Scientist: The target is a SEL1-like repeat protein from an unclassified Pseudomonas: MAHYLELGYGVKQDVAASRAYFRQAADLGNPHAQYYIGRLLSYVPNMADVMLKMYKCAMEQDSALAARYYAVYSNGSELYQEALRAHQTAIRNGNVTSAHSLENAFKGPPPSDELYYMALEQDDERVDRYGKIMFFLSRHEHLGAKIPDLDDIVPLPPATLPEWDGTFQWKRERDSAVPVIPSAELIEKLSTEKGLDPATGLPLPKPTGSFN

The starting design is a 67-residue minibinder: MEEKFEKIIKLLKKSPDKRLKDIADIISIVKNFKNHPQLLKKLRRIVKKTNSDTGKKVVEFIDLVLN

The two are predicted to dock like this:
């Protein structure tokens, strides 16, 4: 509803109604509304603190965009630990661009490289892992991929890096998902071909199965 | 004003230079810098270091906003 009101007319009165609706939703704790109000407040002078509170609240409810925005503002204010945590939340929730940001940040750029500097020491293994995460998210963006196991793969400093097998929880779960239940006819056919009871999935009596 | 930002963002995003693309993303997030003049000044320094024609246009626009 609120996006339709804002986008549909371009009339100032319709924009005001959209903003009032999002304000009510933001007050009720809706993270999408909180993110949107933060966007609107970025155009209003002297509202930076409220804007950042909206982004932070939405980030804490797993909004990837709000987390990305909060990270950018935090980094610009030289609040590097807050920016680091915000980027991590954004990545966990599927944000490719924050993965790119942390990949560059862990290269240990000097303070003069203000684009990528985050007061982090160079850590080549973290660079490698964030690069692989960035590639994974980019390749699966159309599917809404996330990294729920991010802190098991690349926990933030001061934690040390655990061993990692290069796999992702999101993909393992997707690959192991049970297909749509096939028809009873197909189950019966496949069970018979495999020597299985179609109701239980257990082997049928063994006519010759003991021989090698 | 807003239209000029969108044109600059488009030009930066078309660049093969990865740093210019990253700058475009940051600009798209913080388009109206009046709430954060320190962030705008920092972005100006970052963009100026690119020594690009597109970067010069971004610096000029930032200077208009800072006034």
């Amino acid at each position: 509803m609120a996006h339709y009101l804002e986008l549909g007319y371009g009339v100032k009165q319709d924009v005001a109604a959209s903003r009032a609706y999002f304000r009510q939703a933001a007050d009720l704790g809706n993270p999408h509304a909180q993110y949107y109000i933060g966007r609107l407040l970025s155009y209003v002078p002297n509202m930076a603190d409220v804007m950042l509170k909206m982004y932070k609240c939405a980030m804490e409810q797993d909004s990837a965009l709000a987390a990305r925005y909060y990270a950018v503002y935090s980094n610009g204010s030289e609040l590097y630990q807050e920016a680091l945590r915000a980027h991590q939340t954004a990545i966990r929730n599927g944000n490719v661009t924050s993965a790119h940001s942390l990949e560059n940040a862990f290269k240990g750029p000097p303070p003069s490289d203000e684009l990528y500097y985050m007061a982090l020491e160079q850590d080549d293994e973290r660079v490698d892992r964030y690069g692989k995460i960035m590639f994974f998210l980019s390749r699966h963006e159309h599917l809404g991929a996330k990294i729920p196991d991010l802190d098991d793969i690349v926990p933030l400093p001061p934690a040390t890096l655990p061993e990692w097998d290069g796999t992702f929880q999101w993909k393992r779960e997707r690959d192991s998902a049970v297909p749509v239940i096939p028809s009873a006819e197909l189950i019966e056919k496949l069970s018979t071909e495999k020597g299985l009871d179609p109701a239980t999935g257990l082997p049928l009596p063994k006519p010759t199965g003991s021989f090698n | 004003m807003e239209e000029k930002f969108e044109k600059i963002i488009k030009l930066l995003k078309k660049s093969p230079d990865k740093r210019l693309k990253d700058i475009a993303d940051i600009i798209s997030i913080v388009k109206n810098f009046k709430n954060h003049p320190q962030l705008l000044k920092k972005l100006r320094r970052i963009v100026k270091k690119t020594n690009s024609d597109t970067g010069k246009k971004v610096v000029e626009f930032i200077d208009l906003v800072l006034n």

Where do they meet?

Colleague: Binder helix 2 lies against target Tyr69, Val72, Tyr73, His100, Leu115 and Tyr116. The following loop uses Asn35 to hydrogen-bond to the target backbone between Leu41 and Asn46, and helix 3 reaches target Asn75 and Glu114. All structures and outcomes here are computed predictions, untested by experiment.

Scientist: What does Arg19Lys/Asp25Asn/Ile29Lys do to the binder?

Colleague: It is predicted to impair binding. Lys19 still rests on target Leu115 and Tyr116 but loses arginine's salt bridge to Asp113. Asn25 gains a hydrogen bond to target Arg68, while Lys29 gives up isoleucine's contact with target Val72 and puts a positive charge beside that arginine. The missing bridge and the repulsion may both contribute.

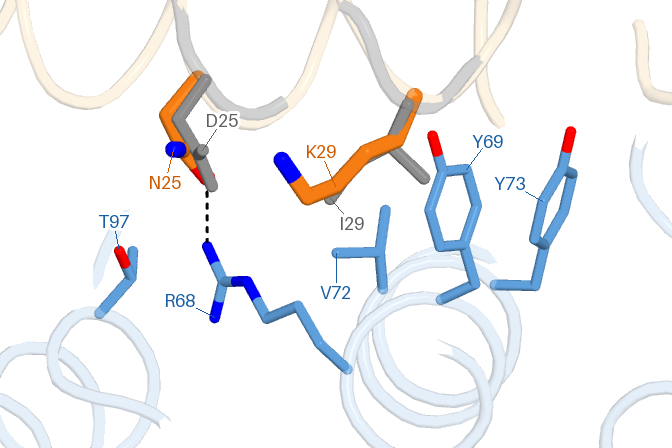
Ile29Lys and Asp25Asn near target Arg68, Tyr69 and Val72, with old side chains gray, new ones orange and target residues blue. The close-ups each come from a single predicted structure, whose polar contacts are dashed; the text follows the consensus of the predictions, so the two can differ.

Scientist: And Arg19Lys/Ile29Glu/Asn35Tyr?

Colleague: A predicted loss against the start. Glu29 forms a salt bridge with target Arg68, but the bridge to target Asp113 goes again. Tyr35 only leans on target Pro45, where asparagine's small amide bonds to the backbone of target Leu41, Ser42, Val44 and Asn46. A bulky ring probably fits that stretch poorly.

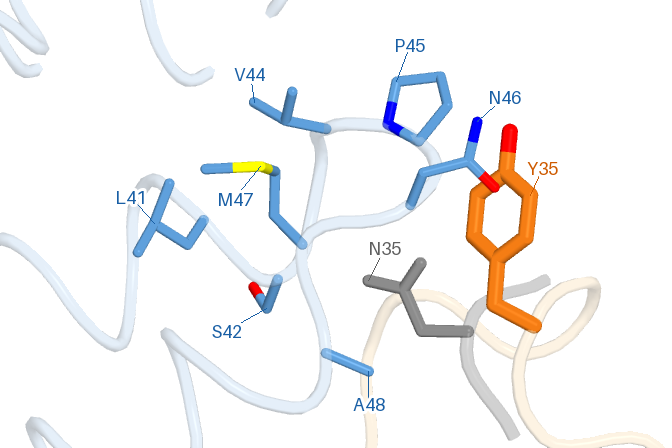
Asn35Tyr beside the target stretch from Leu41 to Ala48.

Scientist: How does Asn32Ile/Leu39Val fare?

Colleague: It is superior by the score and becomes the running best. Ile32 lacks asparagine's contact with target Tyr43, and the shorter Val39 sits against target Gly76 instead of Tyr73. Binder Lys42 leaves target Glu114 for Gly76, Glu78 and a hydrogen bond to Tyr80, while binder Asn35 loses its bond to target Val44. Helix 3 may settle more favorably, though neither substitution can be credited alone.

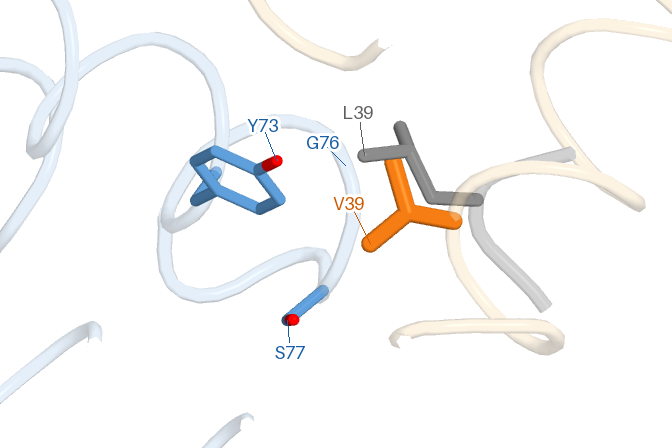
Leu39Val with target Tyr73, Gly76 and Ser77.

Scientist: What about adding Asn35His/Val65Leu?

Colleague: Predicted binding is essentially unchanged, and neither is kept. In this running best, Asn35 merely rests on target Ser42, so histidine may sacrifice little by touching target Pro45 instead. Binder position 65, in helix 4, makes no lasting contact either way.

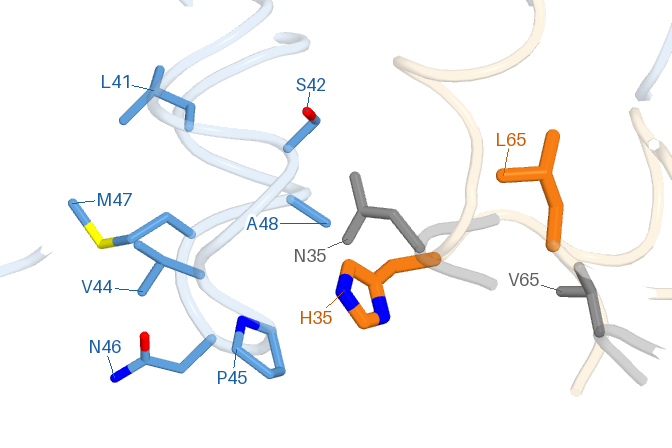
Asn35His and Val65Leu, with target Ser42, Pro45 and their neighbors.

Scientist: And the candidate Ile29Glu/Lys34Ala?

Colleague: By the model, it is far less likely to bind. Glu29 pairs with target Arg68 but surrenders isoleucine's packing against Tyr69 and Val72. Binder position 34 has no stable contact before or after. Losing nonpolar contact may matter, but the contacts don't readily explain so large a drop.

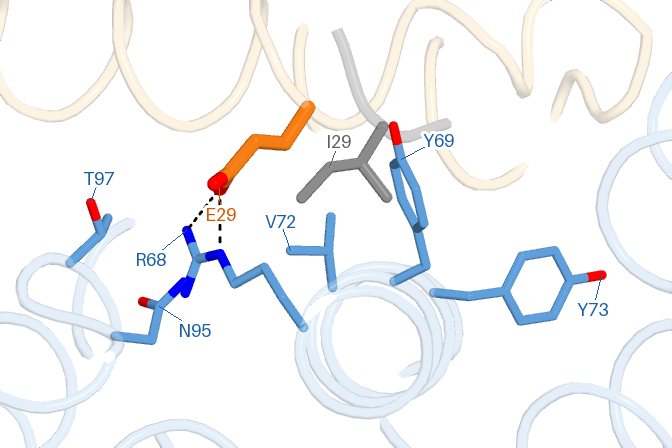
Ile29Glu among target Arg68, Tyr69, Val72 and Tyr73.

Scientist: What happens with Asn35Gln/Arg45Glu?

Colleague: A large predicted loss. The binder cannot be placed reliably, so its new contacts are unknown. Arg45 in the running best bridges to target Glu78 and Glu114, and a glutamate would plausibly repel both. Glutamine also lengthens the side chain beside target Ser42, with an effect that can't be separated.

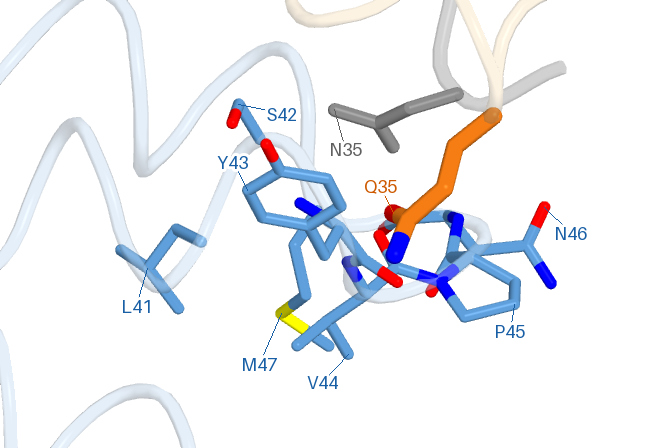
Asn35Gln laid onto the earlier design's pose, near target Ser42, Val44 and Pro45.

Scientist: How about Lys18Gln/Ile29Glu/Phe33Ser?

Colleague: This is predicted to improve binding, and all three join the running best. Gln18 lies against target His100, giving up a hydrogen bond to Asn104 but removing a positive charge near target Lys107. Glu29 bridges to target Arg68 and keeps contact with Tyr69. Ser33 trades phenylalanine's packing on target Tyr43 for a hydrogen bond to the Ser42 backbone.

Nearby, binder Lys34 now engages target Pro45 and Asn46, and binder Asn35 regains its bond to target Val44, suggesting a better-seated loop. Since Ile29Glu also appears in losing candidates, the accompanying substitutions evidently matter.

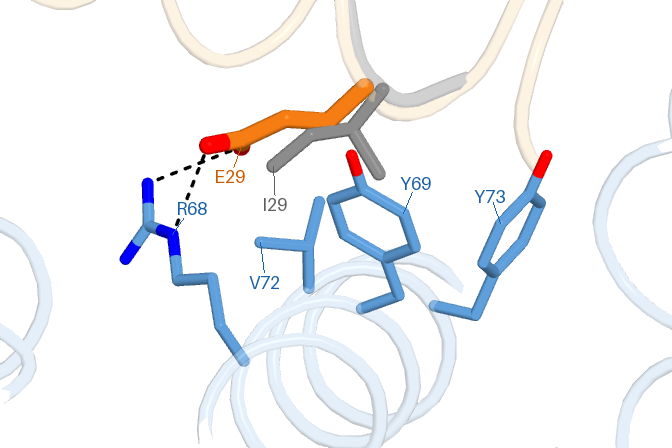
Ile29Glu with target Arg68, Tyr69, Val72 and Tyr73.

Scientist: From there, what does Lys7Glu/Lys34Ala/Asn35His give?

Colleague: It is inferior by the score. Ala34 loses lysine's contact with target Pro45 and the backbone bond to Asn46. His35 touches target Pro45 but lacks asparagine's bonds to Leu41 and Val44, and binder His36 loses its bond to target Ser77. Binder position 7 stays off the interface, so the loop is the likelier cause.

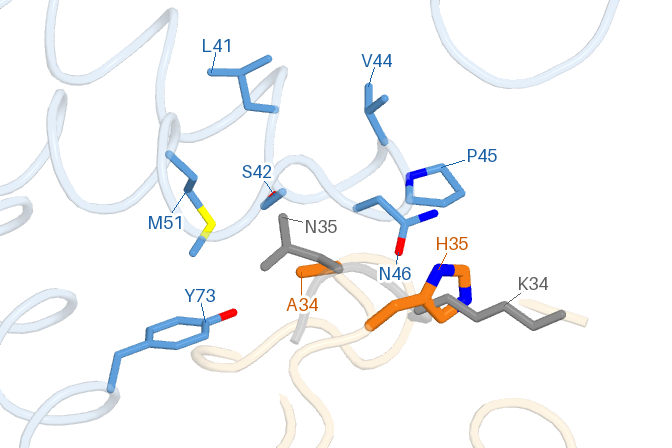
Asn35His and Lys34Ala near target Leu41, Val44, Pro45 and Asn46.

Scientist: And Asn35His/Gln38Pro?

Colleague: That pair is predicted to diminish binding. His35 bonds to the backbone of target Ser42 instead of Leu41 and Val44, and binder Lys34 lets go of target Pro45 and Asn46. Pro38 grazes target Gly76, where glutamine has no steady partner. Proline's restricted backbone might also shift the neighboring loop.

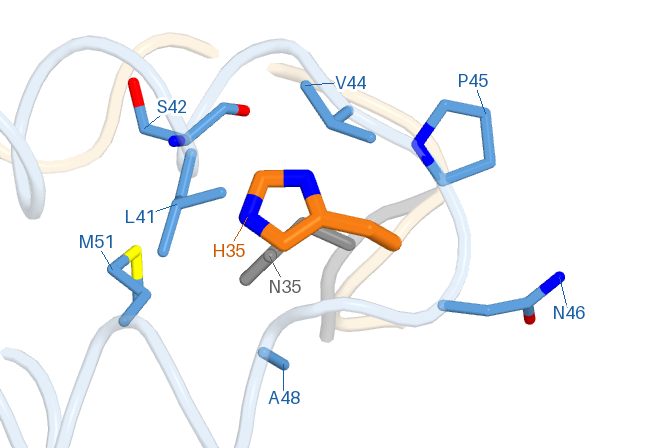
Asn35His with target Ser42, Pro45 and Ala48.

Scientist: What comes of Glu29Lys/Lys31Glu/Pro37Glu?

Colleague: It is far inferior by the score, with no dependable binding arrangement. Lys29 would replace the salt bridge to target Arg68 with like charges facing each other. Glu31 replaces a lysine resting on target Ser42 and Tyr43, and Pro37, though without stable contacts, may shape the start of binder helix 3. Any of these could contribute.

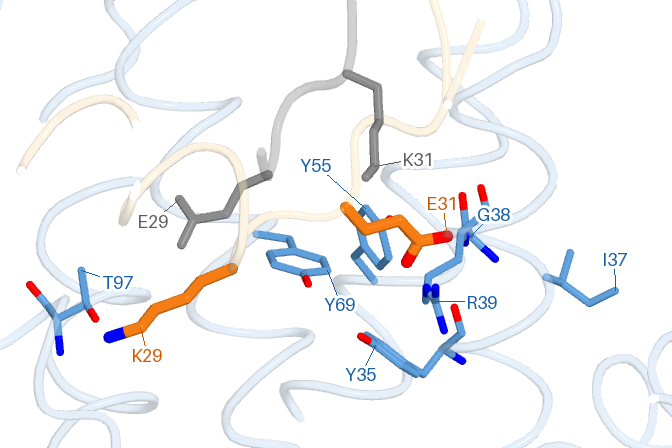
Glu29Lys and Lys31Glu laid onto the earlier design's pose, with target Arg39, Tyr69 and Thr97.

Scientist: What about Lys34Ala/Gln38Pro?

Colleague: A predicted loss. Ala34 meets target Ser42 rather than Pro45 and Asn46, and Pro38 only brushes target Gly76 and Ser77. Binder Asn35, though unchanged, loses its bonds to target Leu41 and Val44. Apparently the asparagine needs its neighbors to position it.

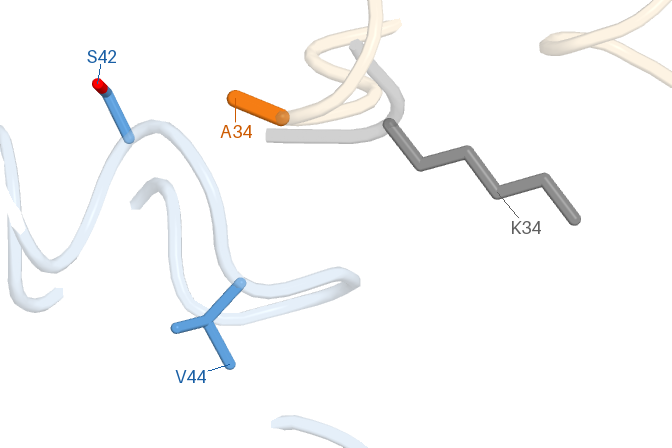
Lys34Ala near target Ser42 and Val44, with the old binder laid onto the new pose.

Scientist: And Lys34Ala/His36Arg/Val65Leu?

Colleague: This candidate is predicted to impair binding severely. His36 nestles against target Ala48 and Tyr73 and bonds to Ser77, whereas the long, charged Arg36 just skims target Val44. Neither Ala34 nor Leu65 holds a contact, and binder Ser33 and Asn35 lose their bonds to target Ser42 and Leu41, respectively. The disturbance seems to spread along the loop.

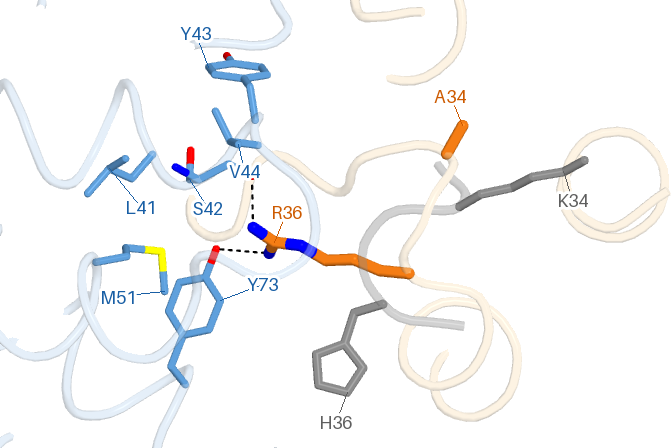
His36Arg and Lys34Ala near target Ser42, Val44 and Tyr73, with the old binder laid onto the new pose.

Scientist: How does Ser33Phe/Asn35Tyr/Lys49Tyr compare?

Colleague: It is less likely to bind, by the model. Phe33 loses serine's bond to target Ser42, and Tyr35 exchanges asparagine's backbone bonds for contact with target Pro45. Tyr49 lies on target Ser112 and Asp113 without lysine's hydrogen bond to Ser112 or salt bridge to Glu114. Aromatic bulk seems a poor replacement for these polar links, despite some new packing elsewhere.

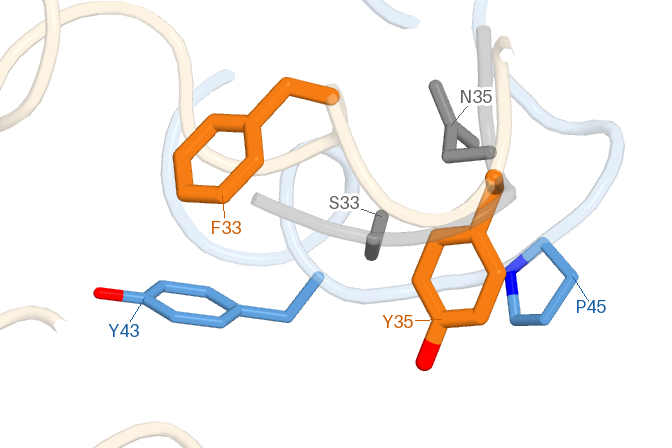
Asn35Tyr and Ser33Phe near target Tyr43 and Pro45, with the old binder laid onto the new pose.

Scientist: What does Asp22Ser/Lys34Gln/His36Arg do?

Colleague: It brings a large predicted loss. Ser22 preserves aspartate's hydrogen bonds to target His100 and Tyr116, though its packing shifts to Leu115. Gln34 loses hold of target Pro45 and Asn46, and Arg36 stays on target Ala48 and Tyr73 without the Ser77 bond. Binder Ser33 and Asn35 again lose backbone bonds, which points toward the loop without clearing Ser22.

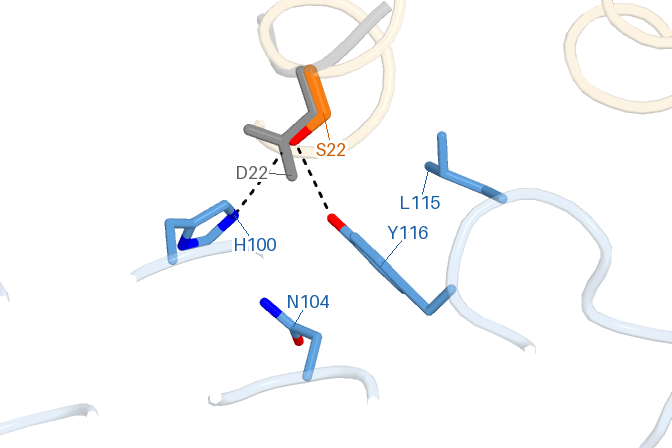
Asp22Ser with target His100, Asn104, Leu115 and Tyr116.

Scientist: And Asp22Glu/Ile26Met/Lys49Gln?

Colleague: It is predicted to diminish binding sharply. The longer Glu22 reaches target Arg68 and Ser101 and keeps the bond to His100, but drops the one to Tyr116. Met26, like isoleucine, hardly meets the target. Gln49 loses lysine's links to target Ser112 and Glu114, and binder Lys34 disengages too. The new salt bridge to Arg68 apparently cannot compensate.

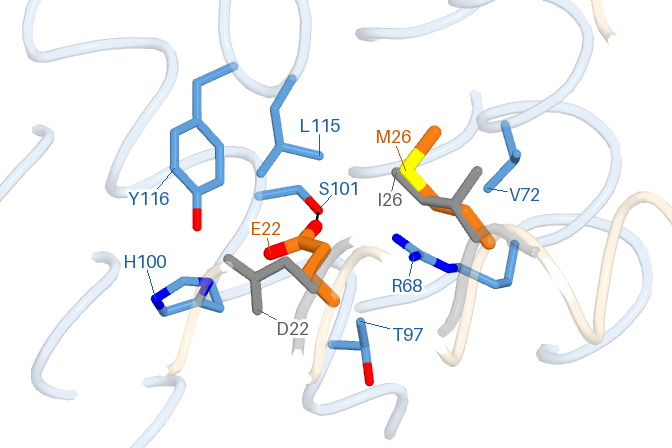
Asp22Glu and Ile26Met among target Arg68, Val72, His100, Ser101 and Tyr116.

Scientist: Which design is best overall?

Colleague: The one carrying Lys18Gln/Ile29Glu/Asn32Ile/Phe33Ser/Leu39Val, a large predicted gain over the start, with a confidently modelled interface: MEEKFEKIIKLLKKSPDQRLKDIADIISEVKISKNHPQVLKKLRRIVKKTNSDTGKKVVEFIDLVLN

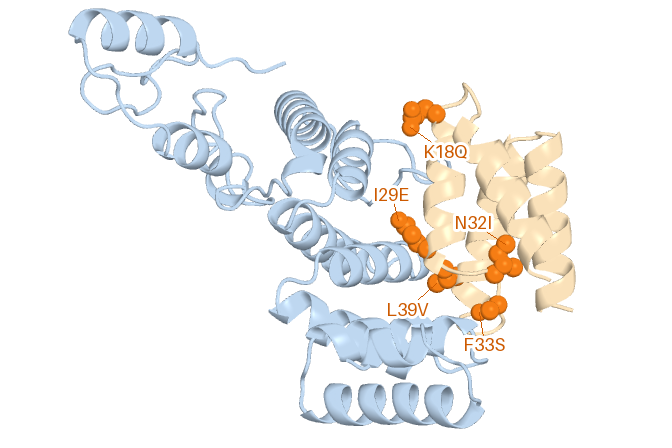
The whole final complex, with the target pale blue, the binder pale orange and side chains that differ from the start as orange spheres.

Scientist: So what does this target want from a binder?

Colleague: The predictions favor matched charges and a closely fitted polar loop, though no substitution is tested alone. On binder helix 2, they favor Arg19 against target Asp113, Asp22 bonding to target His100 and Tyr116, and Glu29 against target Arg68 when accompanied by neutral Gln18 and small Ser33. Binder Ile23, Val30, Val39 and Ile46 provide nonpolar cover for target Leu115 and Tyr73.

On helix 3, they favor positive side chains, with Arg45 and Lys49 facing target Glu114 and Lys42 reaching target Asn75 and Tyr80. In the binder loop, Ser33, Lys34 and Asn35 bond to the target backbone, and His36 bonds to target Ser77. The predictions argue against reversing the paired charges, enlarging positions 35 or 36, or replacing Lys34, and against accepting a new contact that costs the loop its hydrogen bonds.